The starting design is a helical minibinder of 92 residues, modelled against a phage head-tail connector protein from Salimicrobium. It sits on the tail end of the target chain, where a helix gives way to a loop. Nothing here was measured in a lab: the structures and the effect of each swap all come from computer prediction.

The target sequence, which may be one domain of the protein, is: MEEQELVGEVMKRMQSNTEKHRDYIQTMVPDFLEIAEQQTNNSFHATMPRSVIQFIAGAIDHKLTVTPGVKSRSMGDVSYSYQTEYPKSLNKLLRPYKRVKLHG

The binder starts as: SKKEYINFLYRLADYLKSVGMIGYAEDIVEVAENGFDKKFVEYFQQIADDIADDIADAIADADADADAEIAIKTAKNYYTLIKRFIKYLESQ

Predicted structure:
Amino acid sequence: MEEQELVGEVMKRMQSNTEKHRDYIQTMVPDFLEIAEQQTNNSFHATMPRSVIQFIAGAIDHKLTVTPGVKSRSMGDVSYSYQTEYPKSLNKLLRPYKRVKLHG
Amino acid sequence: SKKEYINFLYRLADYLKSVGMIGYAEDIVEVAENGFDKKFVEYFQQIADDIADDIADAIADADADADAEIAIKTAKNYYTLIKRFIKYLESQ
């Protein structure tokens, strides 16, 4: 799936105002795809499951609802990390695609 | 015996598939068919860790019904069997 097509599919599944946050979403889509690939020891360039698209959409939605304007501004400025700040239910979307890490 | 552990791996793969860990199930079938040795310890530790996470999540839900309790017991059983298999691999 081409990156721009993936961005479109992610935006279709988001709850946030995607037009307002378009540039942020375009930036975050490849970042959360990389996280999904790292979390599963998998690659989704040839085949993009809908569950992975939903993971990316939910992760970006979570970042948009908990980051700016939240009372915890003083803690998040330096450690911009999305790997530990999304709901556990999103990890269930990746569950079928987890593979062991092979070293040979 | 190695044959006994091959039979275990096929049962483990069926369990993993039944709980939605389809990728792990496919990997385990490949191990059962192609053989295994000490370097596969990390494979099974990774799977055991994910089953342990499932057990912890299921316990924390507080919404225990009979099906949930059976699933937890089954997960704990496979966790124990995987740990035994890891010790077997380490002894090779």
């Amino acid at each position: 799936m081409e990156e721009q097509e993936l961005v479109g599919e992610v935006m279709k599944r988001m709850q946030s105002n995607t037009e307002k946050h378009r540039d942020y979403i375009q930036t975050m889509v490849p970042d959360f795809l990389e996280i999904a690939e790292q979390q599963t020891n998998n690659s989704f360039h040839a085949t993009m499951p809908r569950s992975v698209i939903q993971f990316i959409a939910g992760a970006i939605d979570h970042k948009l609802t908990v980051t700016p304007g939240v009372k915890s501004r003083s803690m998040g400025d330096v450690s911009y990390s999305y790997q530990t700040e999304y709901p556990k239910s999103l990890n269930k979307l990746l569950r079928p695609y987890k593979r062991v890490k092979l070293h040979g | 015996s190695k044959k006994e552990y091959i039979n275990f791996l096929y049962r483990l793969a069926d369990y993993l598939k039944s709980v939605g860990m389809i990728g792990y199930a496919e990997d385990i079938v490949e191990v059962a068919e192609n053989g295994f040795d000490k370097k596969f310890v990390e494979y099974f530790q990774q799977i055991a860790d994910d089953i342990a996470d499932d057990i912890a999540d299921a316990i924390a839900d507080a919404d225990a019904d009979a099906d949930a309790e059976i699933a937890i017991k089954t997960a704990k059983n496979y966790y124990t069997l995987i740990k035994r298999f890891i010790k077997y691999l380490e002894s090779q």

The site centres on the target's Arg95, Pro96, Lys98, Arg99, Val100, Lys101 and Leu102, a run of positive and nonpolar side chains. The binder meets it mainly with its second and third helices and the loop leading into the second. Each variant is made from the working design, the best so far, and compared with it.

We begin with Asp54Asn, in the binder's third helix, where the aspartate forms a salt bridge with the target's Arg95. The predicted effect is strongly negative, and the variant has no reliable placement on the target. Asparagine is nearly the same size but neutral, so the charge is probably what matters. The working design stays as it was.

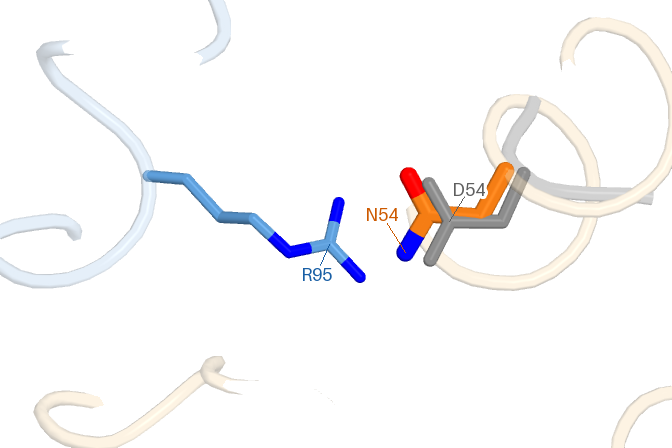
Asp54Asn laid onto the earlier design's pose near the target's Arg95, with the old side chain gray, the new one orange and target residues blue. The close-ups each come from a single predicted structure, whose polar contacts are dashed; the text follows the consensus of the predictions, so the two can differ.

Asp27Ile changes a second-helix residue that pairs with the target's Arg99, hydrogen-bonds to the backbone of Val100 and rests against that valine. This variant is expected to be a much weaker binder, and its position on the target becomes uncertain. Isoleucine might suit a neighbouring valine, but it can supply neither the salt bridge nor the hydrogen bond, which likely explains the loss. Asp27 stays.

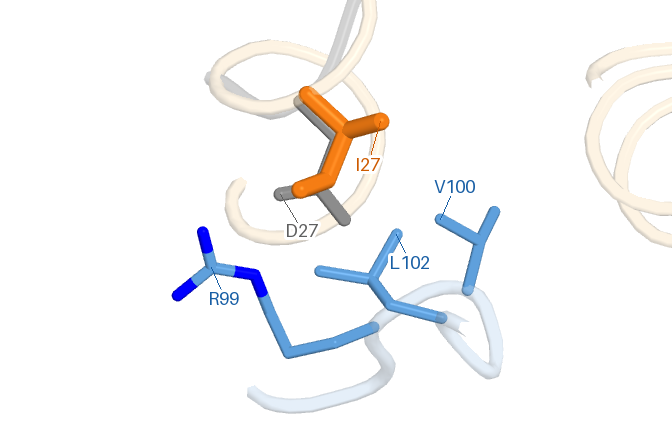
Asp27Ile laid onto the earlier design's pose, with the target's Arg99, Val100 and Leu102.

On the same helix comes Tyr24Leu. The tyrosine lies against the target's Lys98, Arg99 and Val100, and its backbone hydrogen-bonds to that of Lys98. The swap is predicted to be damaging and is dropped. With no dependable pose to inspect, we can only infer that leucine, though hydrophobic, is a poor substitute for a flat ring lying along those residues.

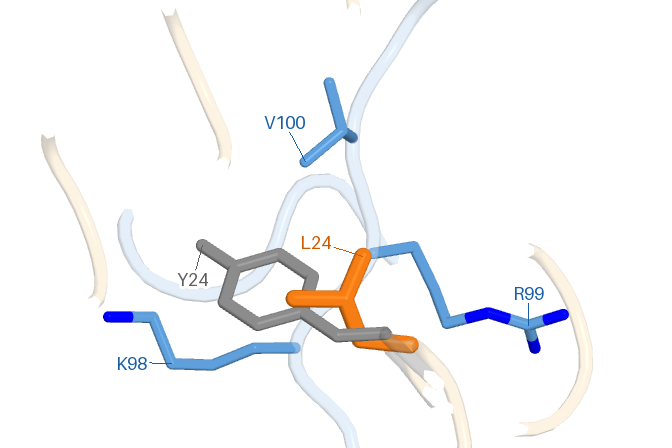
Tyr24Leu beside the target's Lys98, Arg99 and Val100.

Tyr24Trp puts a larger ring in place of the tyrosine covering that same stretch. We expect a weaker binder here too, with no settled arrangement on the target. Being aromatic is apparently not enough: the site may need tyrosine's particular shape or its hydroxyl. The tyrosine remains.

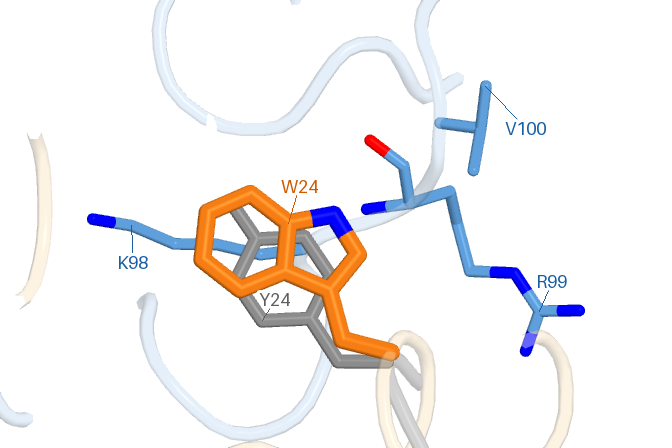
Tyr24Trp with the target's Lys98, Arg99 and Val100.

Next is Tyr24Lys/Glu42Arg/Asp54Tyr. Besides the tyrosine on the target's Lys98 to Val100 and the aspartate paired with Arg95, it replaces a third-helix glutamate that only grazes the target's His103. The combination is predicted to be severely damaging, and no trustworthy complex emerges. It adds positive charge and removes negative charge opposite an already positive site, a plausible cause, though no single swap can be blamed. None is kept.

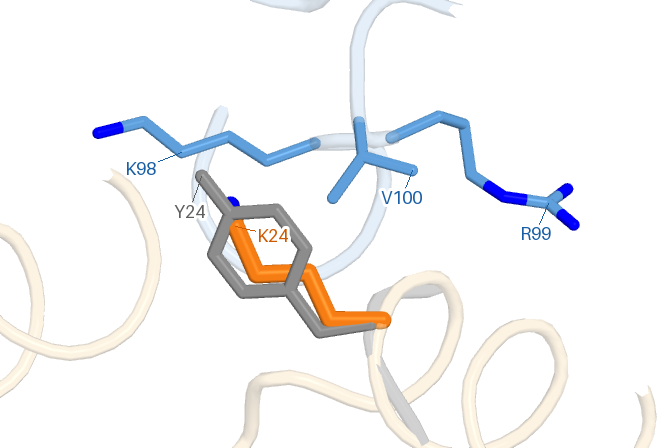
Tyr24Lys laid onto the earlier design's pose, alongside the target's Lys98, Arg99 and Val100.

Glu26Asp shortens a second-helix side chain that forms a salt bridge with the target's Arg99. It is predicted to be tolerated, with essentially no change. The aspartate makes no consistent contact with the target, so this bridge seems dispensable, perhaps because the binder's Asp27 pairs with the same arginine. The working design keeps its glutamate.

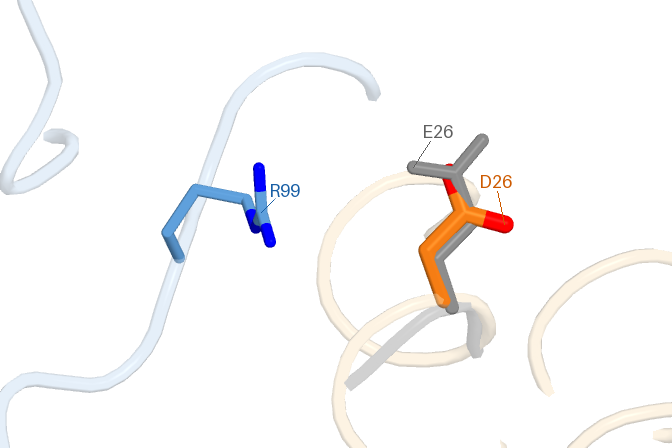
Glu26Asp near the target's Arg99.

With Met21Val we move to the binder's loop, where methionine leans on the target's Arg95. The predicted effect is large and negative, and the binder can no longer be placed with confidence. Arginine has a long nonpolar stem to pack against, and a short, branched valine may fail to reach it or may sit badly in the loop. Valine is not adopted.

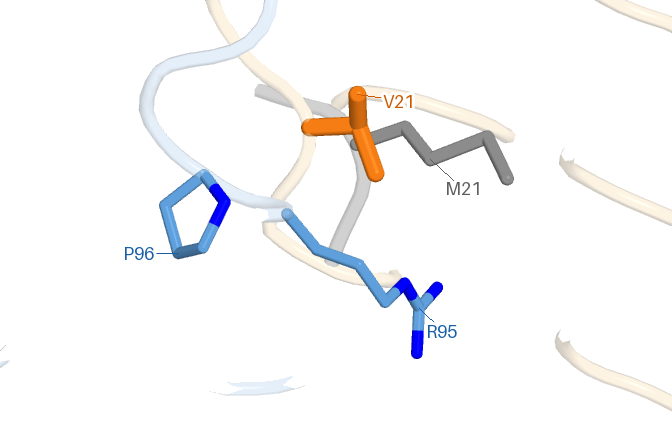
Met21Val with the target's Arg95 and Pro96.

Asp27Trp returns to the aspartate that holds the target's Arg99 and the backbone of Val100. The result is expected to be a weaker binder, again without a well-defined pose. The drop is smaller than with isoleucine, for reasons the contacts do not reveal. Both swaps remove the carboxylate, however, and extra nonpolar surface does not appear to repay that. The aspartate is retained.

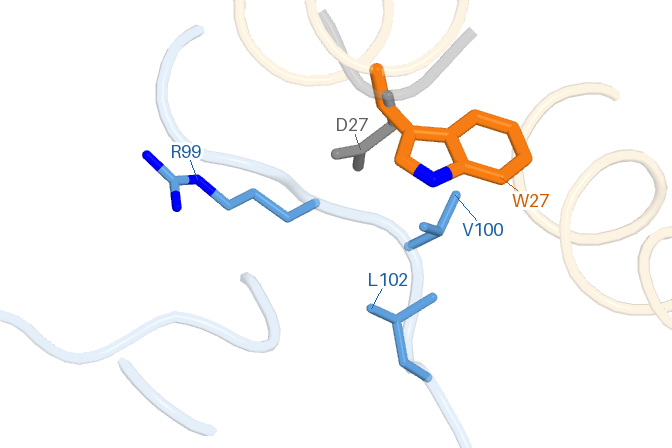
Asp27Trp among the target's Arg99, Val100 and Leu102.

Tyr24Gln offers a flexible, polar side chain where the ring rests on the target's Lys98, Arg99 and Val100. This is predicted to be highly damaging, and it leaves the docking unresolved. Glutamine fares worse against the working design than leucine or tryptophan did, which suggests that nonpolar packing matters here, with tyrosine fitting best. We keep Tyr24.

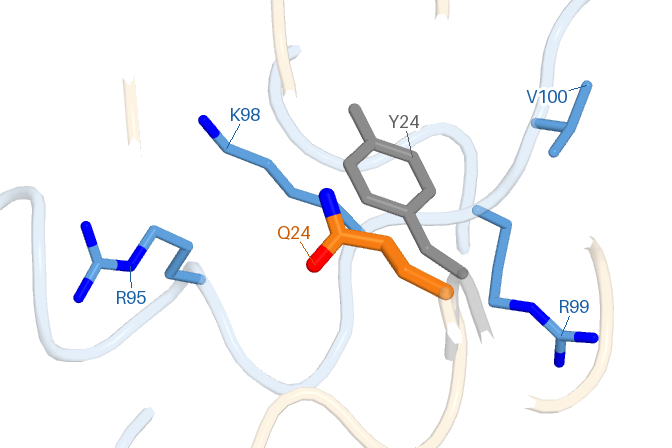
Tyr24Gln with the target's Arg95, Lys98, Arg99 and Val100.

Ile22Asn alters a residue at the start of the second helix that just brushes the target's Pro96. The predicted effect is neutral. Asparagine brushes the proline just as lightly, and so marginal a contact probably places little demand on the side chain. The swap is not carried forward.

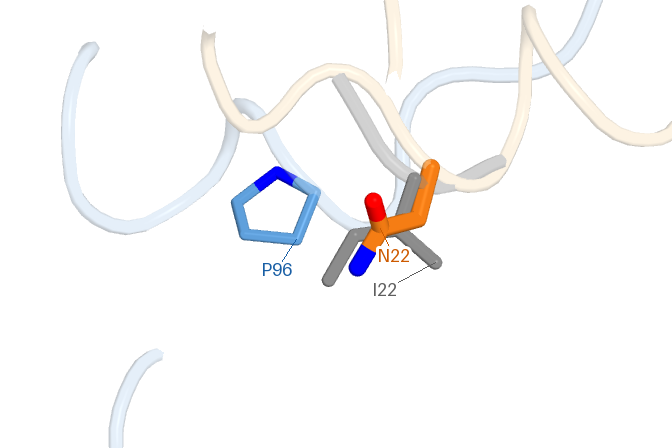
Ile22Asn next to the target's Pro96.

Now consider Met21Phe, at the loop methionine that packs against the target's Arg95. This variant is expected to be a stronger binder. Phenylalanine keeps that contact, and further along the site the binder's Phe40 now meets the target's Leu102. A ring can lie along an arginine's stem and may interact favorably with its charge. Together with the valine result, this suggests the position needs reach and a broad packing surface. Met21Phe enters the working design.

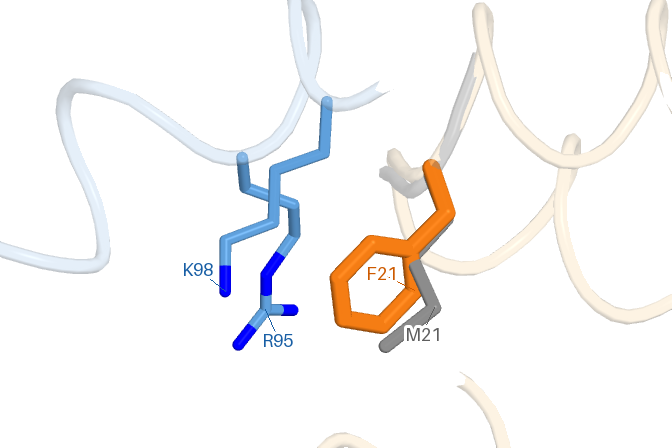
Met21Phe with the target's Arg95 and Lys98.

From there we try Phe21Trp/Asp27Val/Asp50Asn. The phenylalanine rests on the target's Arg95, Asp27 engages Arg99 and the Val100 backbone, and Asp50, in the third helix, packs against Lys98 and forms a salt bridge with it. We expect a far weaker binder, and no credible pose is found. Losing two acidic partners for the target's positive residues is a likely cause, consistent with the earlier Asp27 swaps. Neither Phe21Trp nor Asp50Asn is tested alone, so their shares are unknown. All three are set aside.

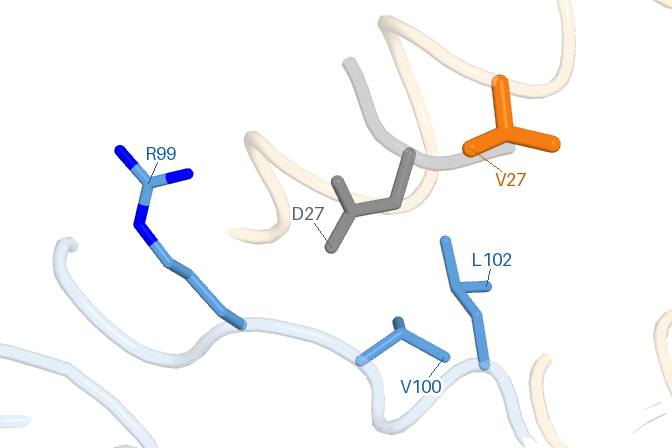
Asp27Val beside the target's Arg99, Val100 and Leu102.

Glu26Val removes the charge from the glutamate that pairs with the target's Arg99. The swap is predicted to be tolerated, leaving the design about level. Valine hardly reaches the arginine, and the backbone hydrogen bond from the binder's Gly23 to Arg99 also disappears. As with Glu26Asp, the interface seems able to spare this salt bridge. With no gain, Glu26 stays.

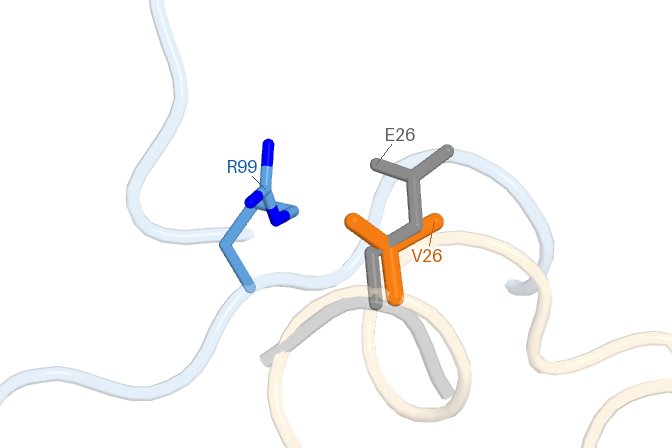
Glu26Val near the target's Arg99.

Ile22Leu rearranges the branching of a side chain that, in the current working design, packs against the target's Pro96. Its predicted effect is negligible. Leucine makes the same contact, supporting the view that this position is permissive. The working design is unchanged.

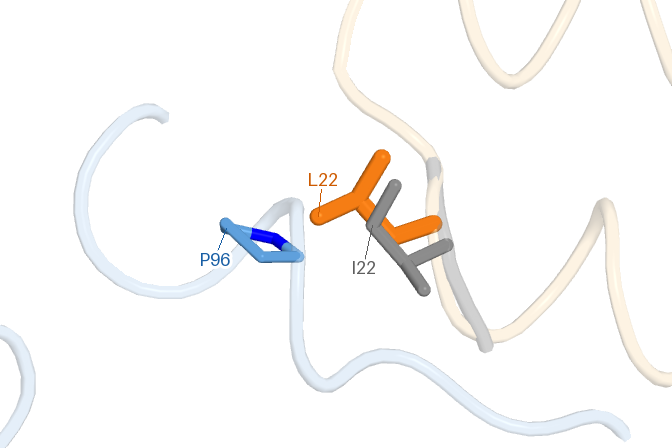
Ile22Leu alongside the target's Pro96.

Phe40His, in the third helix, replaces the ring that rests on the target's Leu102 with a smaller, more polar one. It is predicted to be advantageous. Yet the histidine has no lasting contact with the target, and the binder's Tyr43 also loses touch with Leu102, while its Gln46 gains a hydrogen bond to the backbone of the target's Arg99. The target's loop may settle differently along the helix, but the contacts do not fully explain the gain. His40 joins Phe21 in the working design.

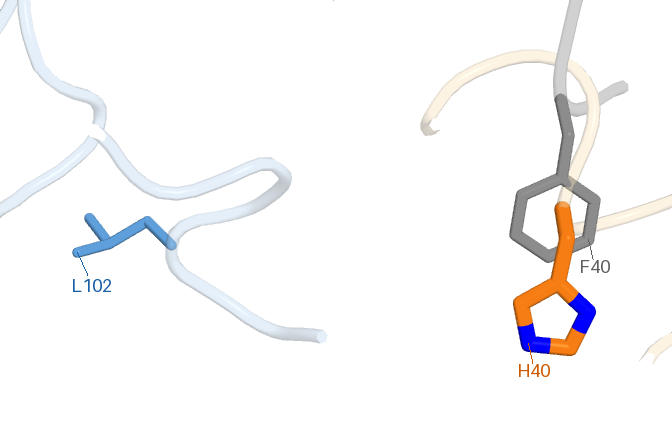
Phe40His with the target's Leu102.

Then comes Ile22Leu/Tyr43Ala/Ile70Glu. Ile22 lies against the target's Pro96, Tyr43 in the third helix covers the target's Val100 and Lys101, and Ile70 in the fourth helix makes no regular contact. The predicted effect is positive. Leu22 keeps the proline contact, Ala43 touches only Val100, and Glu70 stays clear of the target. Meanwhile the binder's Glu30, Val31 and His40 all come to pack against the target's Leu102.

Removing the bulky tyrosine may let that leucine settle between the second and third helices, and the added negative charge could help from a distance. Ile22Leu alone changed little earlier, but the other two swaps are never separated, so the credit belongs to the set. All three are kept.

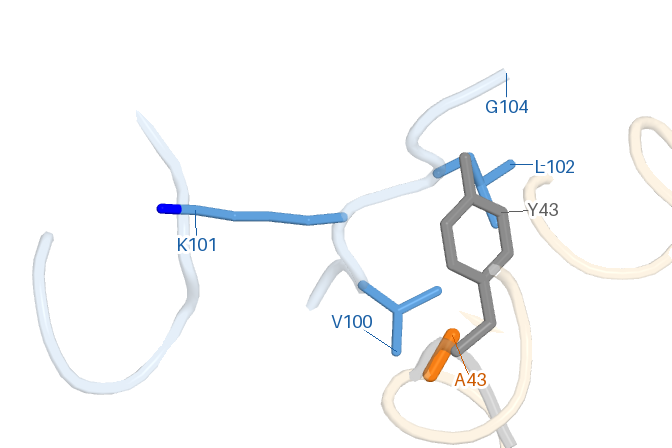
Tyr43Ala with the target's Val100, Lys101, Leu102 and Gly104.

The best design overall is therefore Met21Phe/Ile22Leu/Phe40His/Tyr43Ala/Ile70Glu. It is expected to be a much stronger binder than the starting design, and its interface is modelled with confidence.

Its sequence is: SKKEYINFLYRLADYLKSVGFLGYAEDIVEVAENGFDKKHVEAFQQIADDIADDIADAIADADADADAEEAIKTAKNYYTLIKRFIKYLESQ

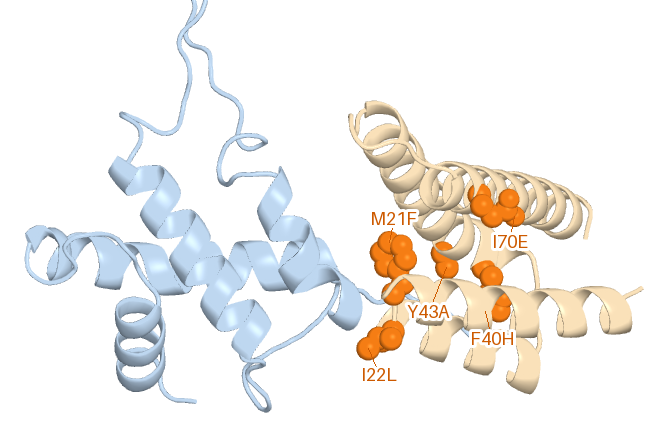
The whole final complex, with the target pale blue, the binder pale orange and the side chains that differ from the start as orange spheres.

So what does this target want? The predictions favor acidic side chains placed along its positive stretch: the binder's Asp54 against the target's Arg95, and Asp27 against Arg99 and the Val100 backbone. Asp50 pairs with the target's Lys98 and looks worth keeping, though it is never tested alone. They also favor tyrosine at binder position 24, lying along the target's Lys98 to Val100, and phenylalanine at position 21, packed on Arg95. Backbone hydrogen bonds from the binder's Val19, Gly23 and Tyr24 run through the same region.

Toward the end of the target chain, the favored design has histidine at binder position 40 and a small alanine at 43, the latter supported only as part of a set. The target's Val100 rests on the binder's Ala43, Gln46 and Ile47, and its Leu102 on Glu30, Val31 and His40. Binder positions 22 and 26 accept the alternatives tried. The predictions argue against removing the charge at 27 or 54, replacing the tyrosine at 24, or putting a short, branched side chain at 21.